Engineer: The target is a HicA family toxin from a type II toxin-antitoxin system of Xanthomonadales, and the binder is a nanobody, numbered sequentially rather than by an antibody scheme.

Target: MVRERPVTDREFKAVLKALGFVGRPQKGTSHELWVCGEGKDYRRVTVDAHHAPYHRQLLKLMLHDAGLSKDQFFRLLDRL

Starting design: EVQLVESGGGLVQAGGSLRLSCVASGIISDDNIMAWYRQPPGNERDWVATILDDLTFYADSVKGRFTVSRDNAKNTLYLQMNSLEPEDTATYYCWDFNRNIWGQGTLVTVSS

Here is the predicted structure of the unmutated complex.
């Protein structure tokens, strides 16, 4: 059973790396664009260190963009 | 120290199948995040598949054609590759994410 908790930007990015996302910093901003896949399965997640730690609604939106369930995410994170 | 050794690569015609193996010198458990990556000639290393316990994840380019699995009794990670295409030509590496160790790679060449 996975318990939800606040997630740092570093933790979120570690999970993205395990799933093949590649980060692309944006010039002149605190956010990074993390991308994975091609075509209709292309996924992109904006990771903004300024808004970390991520919790509840923001975490839910980021997970949706990454194509992950909360359970999948925390199961992966717990192994890092 | 845990070491990973890939095998099973070779030359295969388009439409063919291969099964790659990655044997660990130490114990691999369901708690380990294990992955396959590939490096096409002259290109960067691309993610292929990840396995954690009963969860599997695949790059779009290989979904439905490749299956990752493991046999903990043999400390072995597998990649079953079906319906191979010339674009699958690459050196395939296994990766233990938790320990951050890579194998030496096994070359797969898919001819048209």
């Amino acid at each position: 059973m996975v318990r939800e908790r606040p997630v740092t930007d570093r933790e979120f990015k570690a999970v993205l790396k395990a799933l093949g996302f590649v980060g692309r910093p944006q010039k002149g901003t605190s956010h990074e664009l993390w991308v994975c896949g091609e075509g209709k399965d292309y996924r992109r997640v904006t990771v903004d260190a300024h808004h970390a730690p991520y919790h509840r609604q923001l975490l839910k939106l980021m997970l949706h963009d990454a194509g992950l369930s909360k359970d999948q995410f925390f199961r992966l994170l717990d192994r890092l | 120290e845990v070491q990973l050794v890939e095998s099973g690569g070779g030359l295969v015609q388009a439409g063919g199948s291969l099964r790659l193996s990655c044997v660990a010198s130490g114990i691999i458990s369901d708690d380990n995040i294990m992955a396959w990556y590939r490096q096409p000639p002259g290109n960067e290393r691309d993610w292929v598949a990840t396995i954690l316990d009963d969860l599997t994840f695949y790059a779009d380019s290989v979904k439905g054609r490749f299956t990752v699995s493991r046999d903990n009794a043999k400390n072995t990670l597998y990649l079953q590759m079906n319906s191979l295409e010339p674009e699958d030509t690459a050196t395939y590496y296994c990766w233990d994410f938790n320990r951050n160790i890579w194998g030496q790679g096994t070359l797969v060449t898919v001819s048209s």

How does it sit?

Analyst: Every structure and outcome here is computed, with nothing measured. The binder's CDR2 lies along a target helix: Leu52, Leu55 and Phe57 cover the stretch from Gln72 to Arg79, while Asp53 and Asp54 pair with target Arg75. From CDR1, Asp31 pairs with target Arg79 and Ile33 meets Leu76 and Leu80. Around the target's Ala18 and Leu19 sit the binder's Thr50, Phe97 of CDR3 and framework Trp47.

Engineer: Take binder Thr50 to Lys. The threonine hydrogen-bonds to the backbone of target Ala18. Does the swap favour or disfavour modelled binding?

Analyst: It is predicted to disfavour binding. The variant has no reliable placement on the target. A long, charged side chain probably cannot replace a short hydroxyl so close to the backbone.

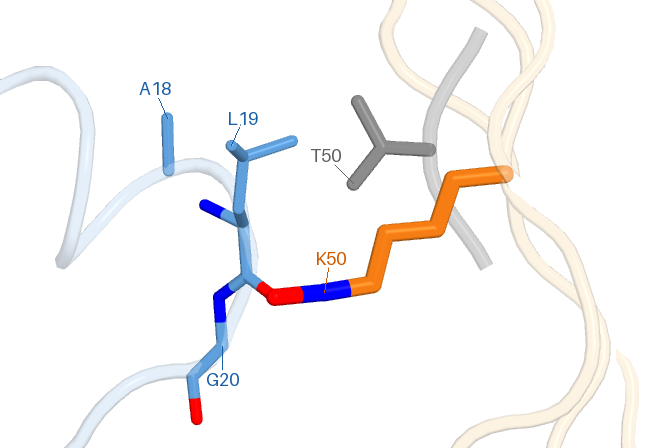
Thr50 to Lys near target Ala18, Leu19 and Gly20, with the old side chain gray, the new one orange and target residues blue. These views use one predicted model apiece and draw its polar contacts as dashes; the text counts only contacts that most of the models share.

Engineer: In which direction does Phe57 to Lys push computed binding? The ring touches target Leu19, Leu68, Gln72 and Leu76.

Analyst: Upward, in the prediction, making this the running best. Lysine keeps the Leu19 contact and hydrogen-bonds to the backbone of target Gly67. That bond may compensate for the lost ring contacts in this setting.

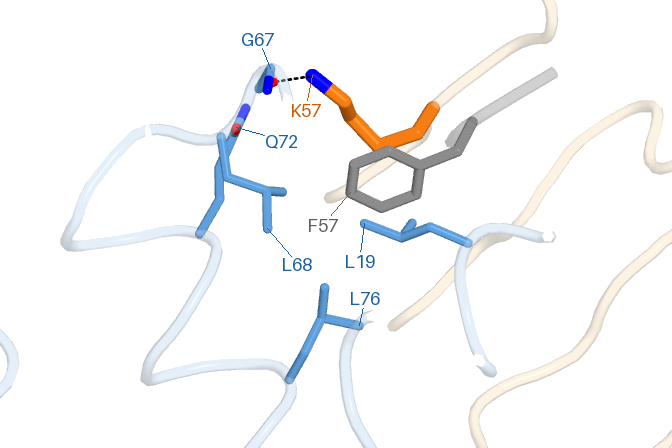
Phe57 to Lys beside target Leu19, Gly67, Leu68, Gln72 and Leu76.

Engineer: Suppose Asp31 to Tyr, Thr50 to Val and Phe97 to Tyr were present together. Asp31 pairs with target Arg79, Thr50 meets Ala18 and Leu19, and Phe97 touches Lys17, Ala18 and Leu80. Would you expect a poorer binder?

Analyst: Yes, far poorer by prediction, with no dependable pose. The new side chains cannot supply the old salt bridge or Thr50's hydrogen bond, but no single swap can be blamed.

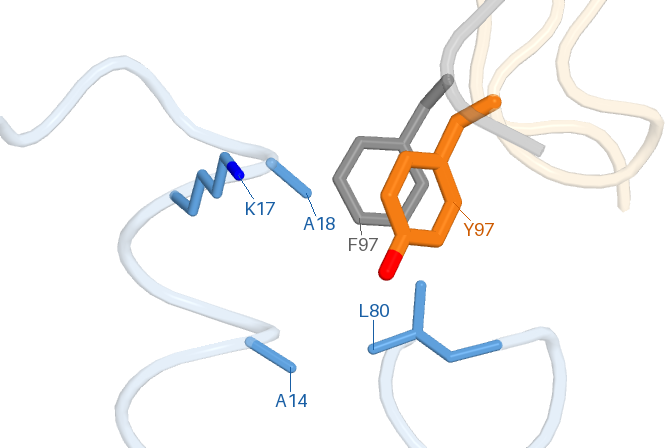
Phe97 to Tyr with target Ala14, Lys17, Ala18 and Leu80.

Engineer: Asp54 forms a salt bridge with target Arg75. Is the binder predicted to do better with Asp54 to Asn?

Analyst: No, it is expected to bind much worse, and its position becomes uncertain. Asparagine has nearly the same shape without the charge, which suggests the charge is what counts.

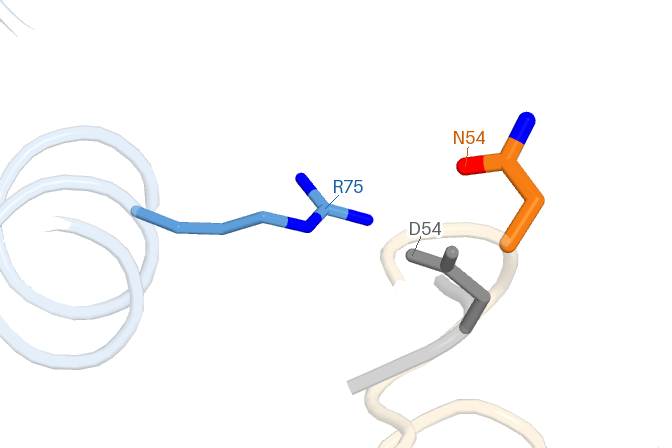
Asp54 to Asn opposite target Arg75.

Engineer: Would Thr50 to Phe disrupt modelled binding? Thr50 bonds to the target's Ala18 backbone and rests against Leu19.

Analyst: Yes, the predicted disruption is severe, leaving no trustworthy arrangement. Like lysine, phenylalanine is larger and lacks the hydroxyl, so crowding and the missing bond are both plausible causes.

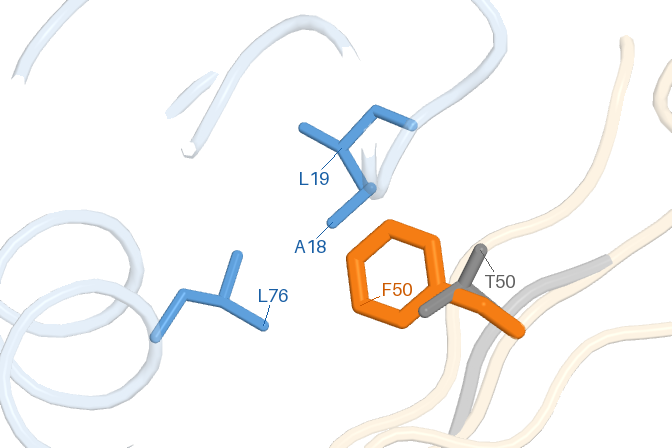
Thr50 to Phe, overlaid on the earlier design's pose, with target Ala18, Leu19 and Leu76.

Engineer: Leu55 lies against target Gln72 and Arg75. Does the Leu55 to Gly variant gain or lose computed affinity compared with the running best?

Analyst: It loses a great deal of predicted affinity and finds no convincing fit. Glycine offers nothing to cover the carbon stems of those side chains, and may also loosen CDR2.

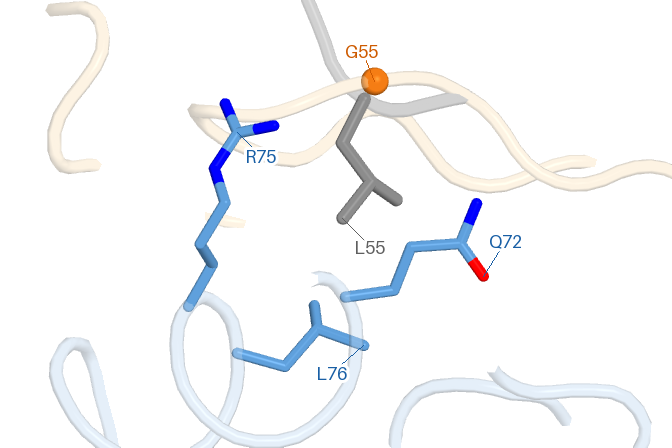
Leu55 to Gly, overlaid on the earlier design's pose, with target Gln72, Arg75 and Leu76.

Engineer: Consider Leu52 to Gly, Leu55 to Asp and Phe97 to Tyr. Leu52 touches target Arg75, Leu76 and Arg79, Leu55 touches Gln72 and Arg75, and Phe97 touches Lys17, Ala18 and Leu80. Are these swaps expected to favour or disfavour binding?

Analyst: They strongly disfavour it in the model, which cannot place the variant reliably. Stripping both leucines from the helix is a likely cause, though the tyrosine's share is unknown.

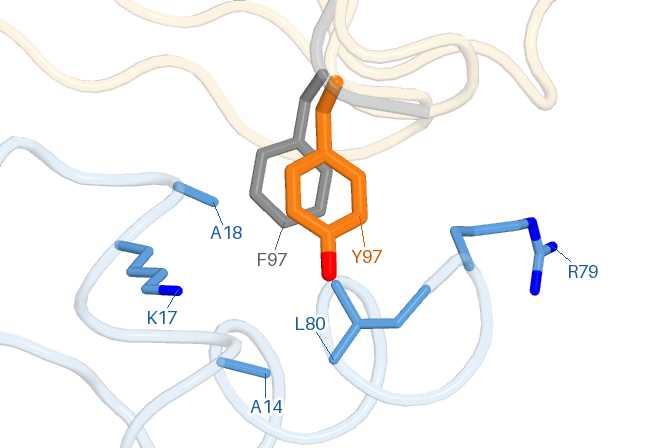
Phe97 to Tyr, overlaid on the earlier design's pose, with target Ala14, Lys17, Ala18, Arg79 and Leu80.

Engineer: Which way do Asp31 to Gly, Asn32 to Asp and Phe97 to Ala push modelled binding? Asp31 pairs with target Arg79, Asn32 has no consistent partner, and Phe97 meets Lys17, Ala18 and Leu80.

Analyst: Predicted binding goes up, and all three enter the running best. Gly31 only grazes Arg79, Ala97 only grazes Ala18, and Asp32 stays clear. Elsewhere on the binder, Ile33 gains contact with target Leu80, Trp95 reaches Ala18, Asp53 switches from Arg75 to Arg79, and Leu52 leaves Arg75. Smaller side chains may let their neighbours settle in, but the credit belongs to the set.

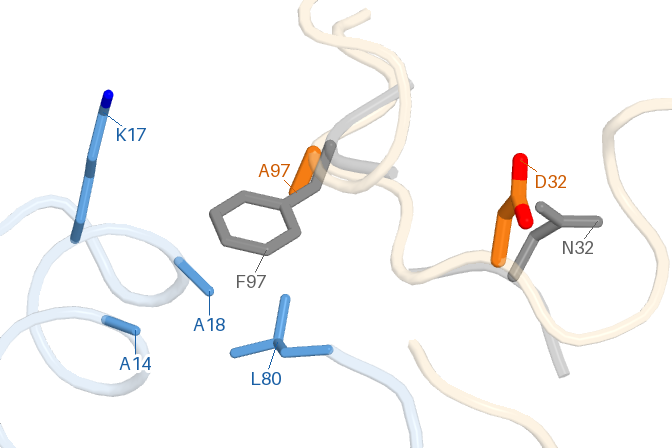
Phe97 to Ala and Asn32 to Asp, with target Ala14, Lys17, Ala18 and Leu80.

Engineer: Suppose we add Thr50 to Tyr, Leu52 to Ser and Trp95 to Tyr. Thr50 meets target Ala18 and Leu19, Leu52 covers Leu76 and Arg79, and Trp95 lies against Lys17 and Ala18. Is that predicted to be a poorer binder?

Analyst: Yes, a much poorer one as computed, without a credible pose. A ring at position 50 has already fared badly alone, so this says little about the other swaps individually.

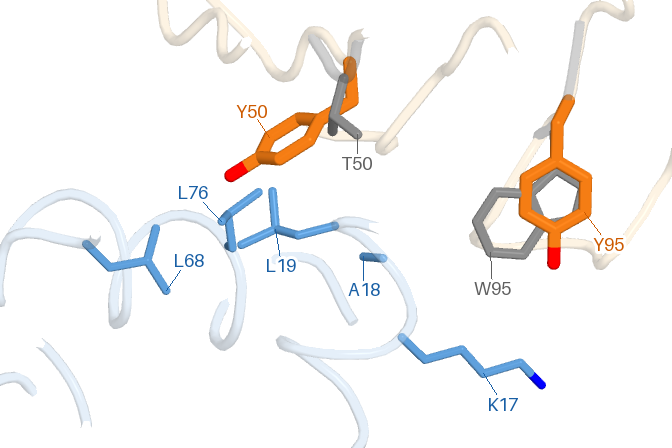
Thr50 to Tyr and Trp95 to Tyr, overlaid on the earlier design's pose, with target Lys17, Ala18, Leu19, Leu68 and Leu76.

Engineer: Is computed binding better with Asp54 to Gly, at the salt bridge to target Arg75?

Analyst: No, the prediction is far worse. Glycine hardly reaches Arg75, and a new contact between binder Leu55 and target Leu76 does not compensate. As with asparagine, the missing negative charge seems responsible.

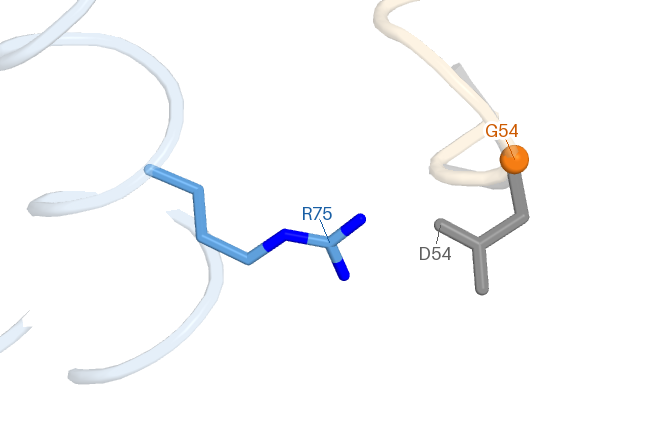
Asp54 to Gly next to target Arg75.

Engineer: Lys57 touches target Leu19 and bonds to the Gly67 backbone. Would Lys57 to Phe be expected to disrupt binding?

Analyst: No, it enhances predicted binding and joins the running best. The ring again meets Leu19, Leu68, Gln72 and Leu76. Binder Asp46 also loses its unfavourable closeness to target Glu38, while Ser61 loses a backbone hydrogen bond to target Asp41. Since lysine came out ahead earlier, the preference may depend on the intervening swaps at 31, 32 and 97.

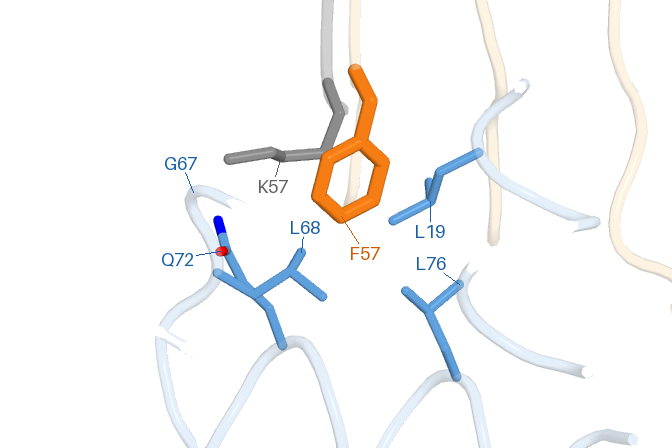
Lys57 to Phe among target Leu19, Gly67, Leu68, Gln72 and Leu76.

Engineer: Leu52 covers target Leu76 and Arg79. Does the Leu52 to Ile variant gain or lose predicted affinity?

Analyst: Modelled affinity falls sharply. Isoleucine touches the same residues, so the contacts do not explain it. Branching nearer the backbone might suit this spot poorly.

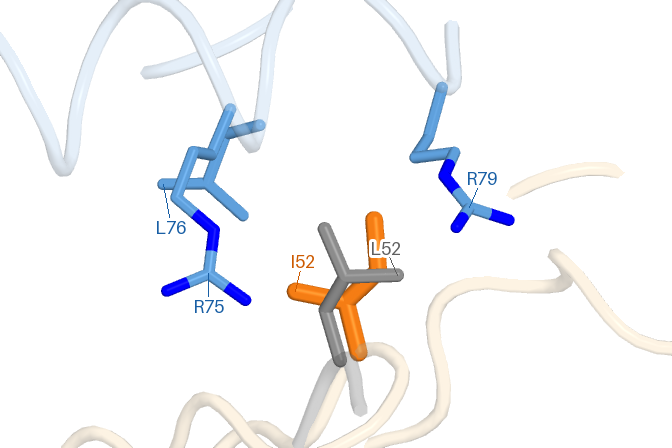
Leu52 to Ile against target Arg75, Leu76 and Arg79.

Engineer: Gly31 just brushes target Arg79. Does Gly31 to Ala favour or disfavour computed binding?

Analyst: It disfavours predicted binding, even though alanine makes fuller contact with Arg79. The contacts give no reason, but perhaps CDR1 benefits from a backbone shape that glycine adopts more easily.

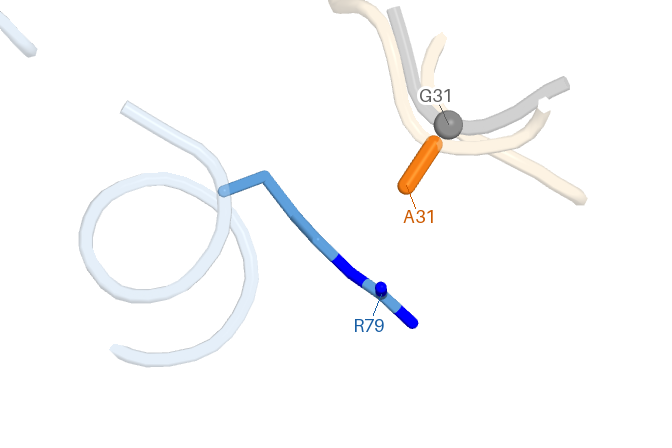
Gly31 to Ala beside target Arg79.

Engineer: In CDR3, Asn98 hydrogen-bonds to the backbone of target Arg79. Where does Asn98 to Lys push predicted binding?

Analyst: Upward, as modelled, so it is carried into the running best. Lysine gives up that bond and only skims Arg79 and Leu80, which leaves the gain unexplained by its own contacts.

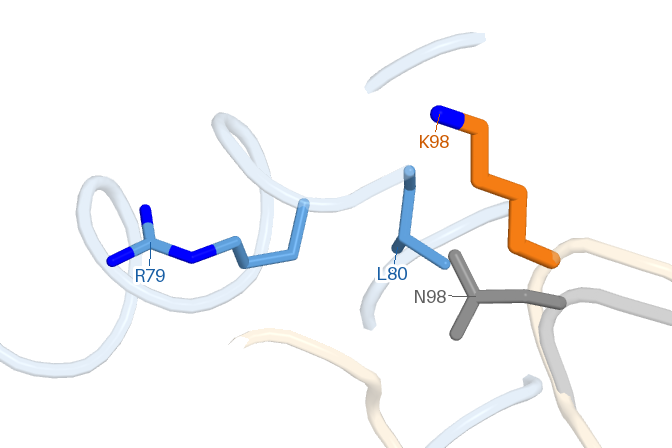
Asn98 to Lys near target Arg79 and Leu80.

Engineer: Leu52 now touches target Arg75, Leu76 and Arg79. Would you expect Leu52 to Thr to make a poorer binder?

Analyst: Yes, it is predicted to be poorer. Threonine keeps only Leu76. Binder Gly31 loses a backbone hydrogen bond to Arg79 and Asp53 its salt bridge to Arg75, although Ile33 picks up target Ala18. Threonine and isoleucine both branch early, so leucine's shape may matter here.

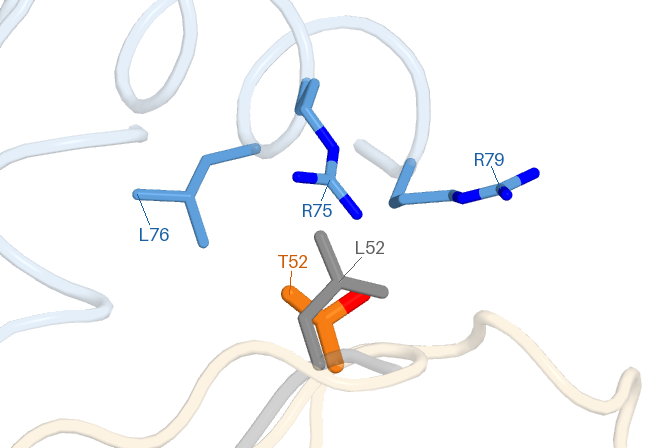
Leu52 to Thr with target Arg75, Leu76 and Arg79.

Engineer: Is the nanobody predicted to bind better with Gly31 to Ala, Ile33 to Val and Leu55 to Ala? Gly31 has that bond to target Arg79, Ile33 meets Leu76, Arg79 and Leu80, and Leu55 meets Gln72 and Arg75.

Analyst: No, computed binding is much worse. Ala31 scarcely touches Arg79, Val33 no longer reaches it, and Ala55 has no steady partner. Binder Phe57 also slips off Leu68 and Gln72, and Trp95 off target Lys17. The interface appears to loosen broadly, with the blame impossible to divide.

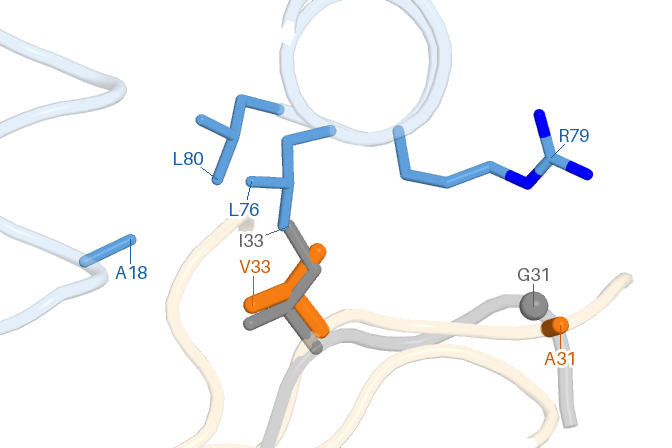
Ile33 to Val and Gly31 to Ala, with target Ala18, Leu76, Arg79 and Leu80.

Engineer: Would Phe57 to Thr disrupt modelled binding? The ring spans target Leu19, Leu68, Gln72 and Leu76.

Analyst: Yes, heavily, according to the prediction. Threonine makes only glancing contact with Leu19. Binder Asp53 loses target Arg75 and Trp95 loses Lys17, while Leu55 gains Leu76. Phenylalanine and lysine both extend well across this patch, and threonine is probably too short.

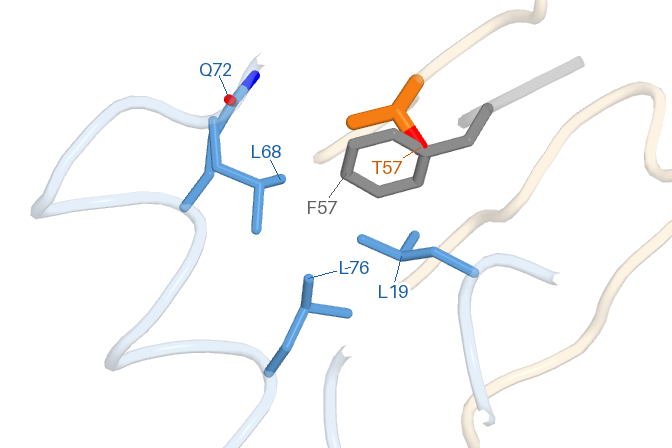
Phe57 to Thr facing target Leu19, Leu68, Gln72 and Leu76.

Engineer: Which design comes out best overall?

Analyst: The one carrying Asp31 to Gly, Asn32 to Asp, Phe97 to Ala and Asn98 to Lys, with Phe57 restored. It is predicted to bind far better than the start, with a confidently modelled interface.

Final design: EVQLVESGGGLVQAGGSLRLSCVASGIISDGDIMAWYRQPPGNERDWVATILDDLTFYADSVKGRFTVSRDNAKNTLYLQMNSLEPEDTATYYCWDAKRNIWGQGTLVTVSS

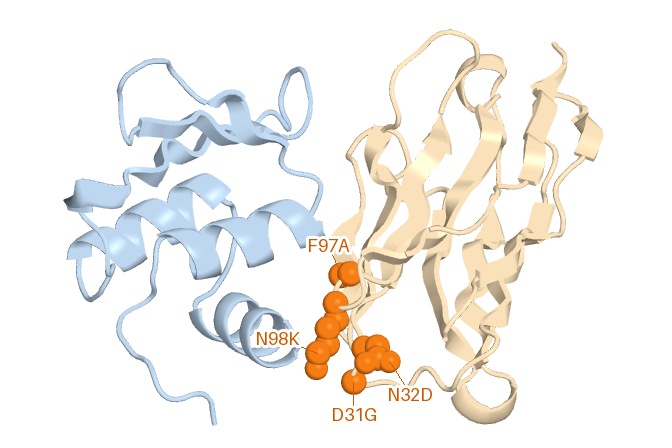
The whole final complex, with the target pale blue, the binder pale orange and side chains that differ from the start as orange spheres.

Engineer: What does this target want from a binder?

Analyst: The predictions favour nonpolar cover for its leucines and negative charge beside its arginines. CDR2 carries much of that: a small hydroxyl at Thr50 for the target's Ala18 backbone, leucines at 52 and 55 along the helix, an acid at 54 for Arg75, and a long or large side chain at 57, with phenylalanine preferred in the final setting. Binder Asp53, Ile33, Trp47 and Trp95 complete the modelled interface, though none is varied alone.

At the edges, the predictions favour Gly31 over alanine, Lys98 over asparagine, and Asp32 and Ala97 as part of a set with Gly31. They argue against bulk at 50, early branching at 52, neutralizing 54, and shortening 55 or 57.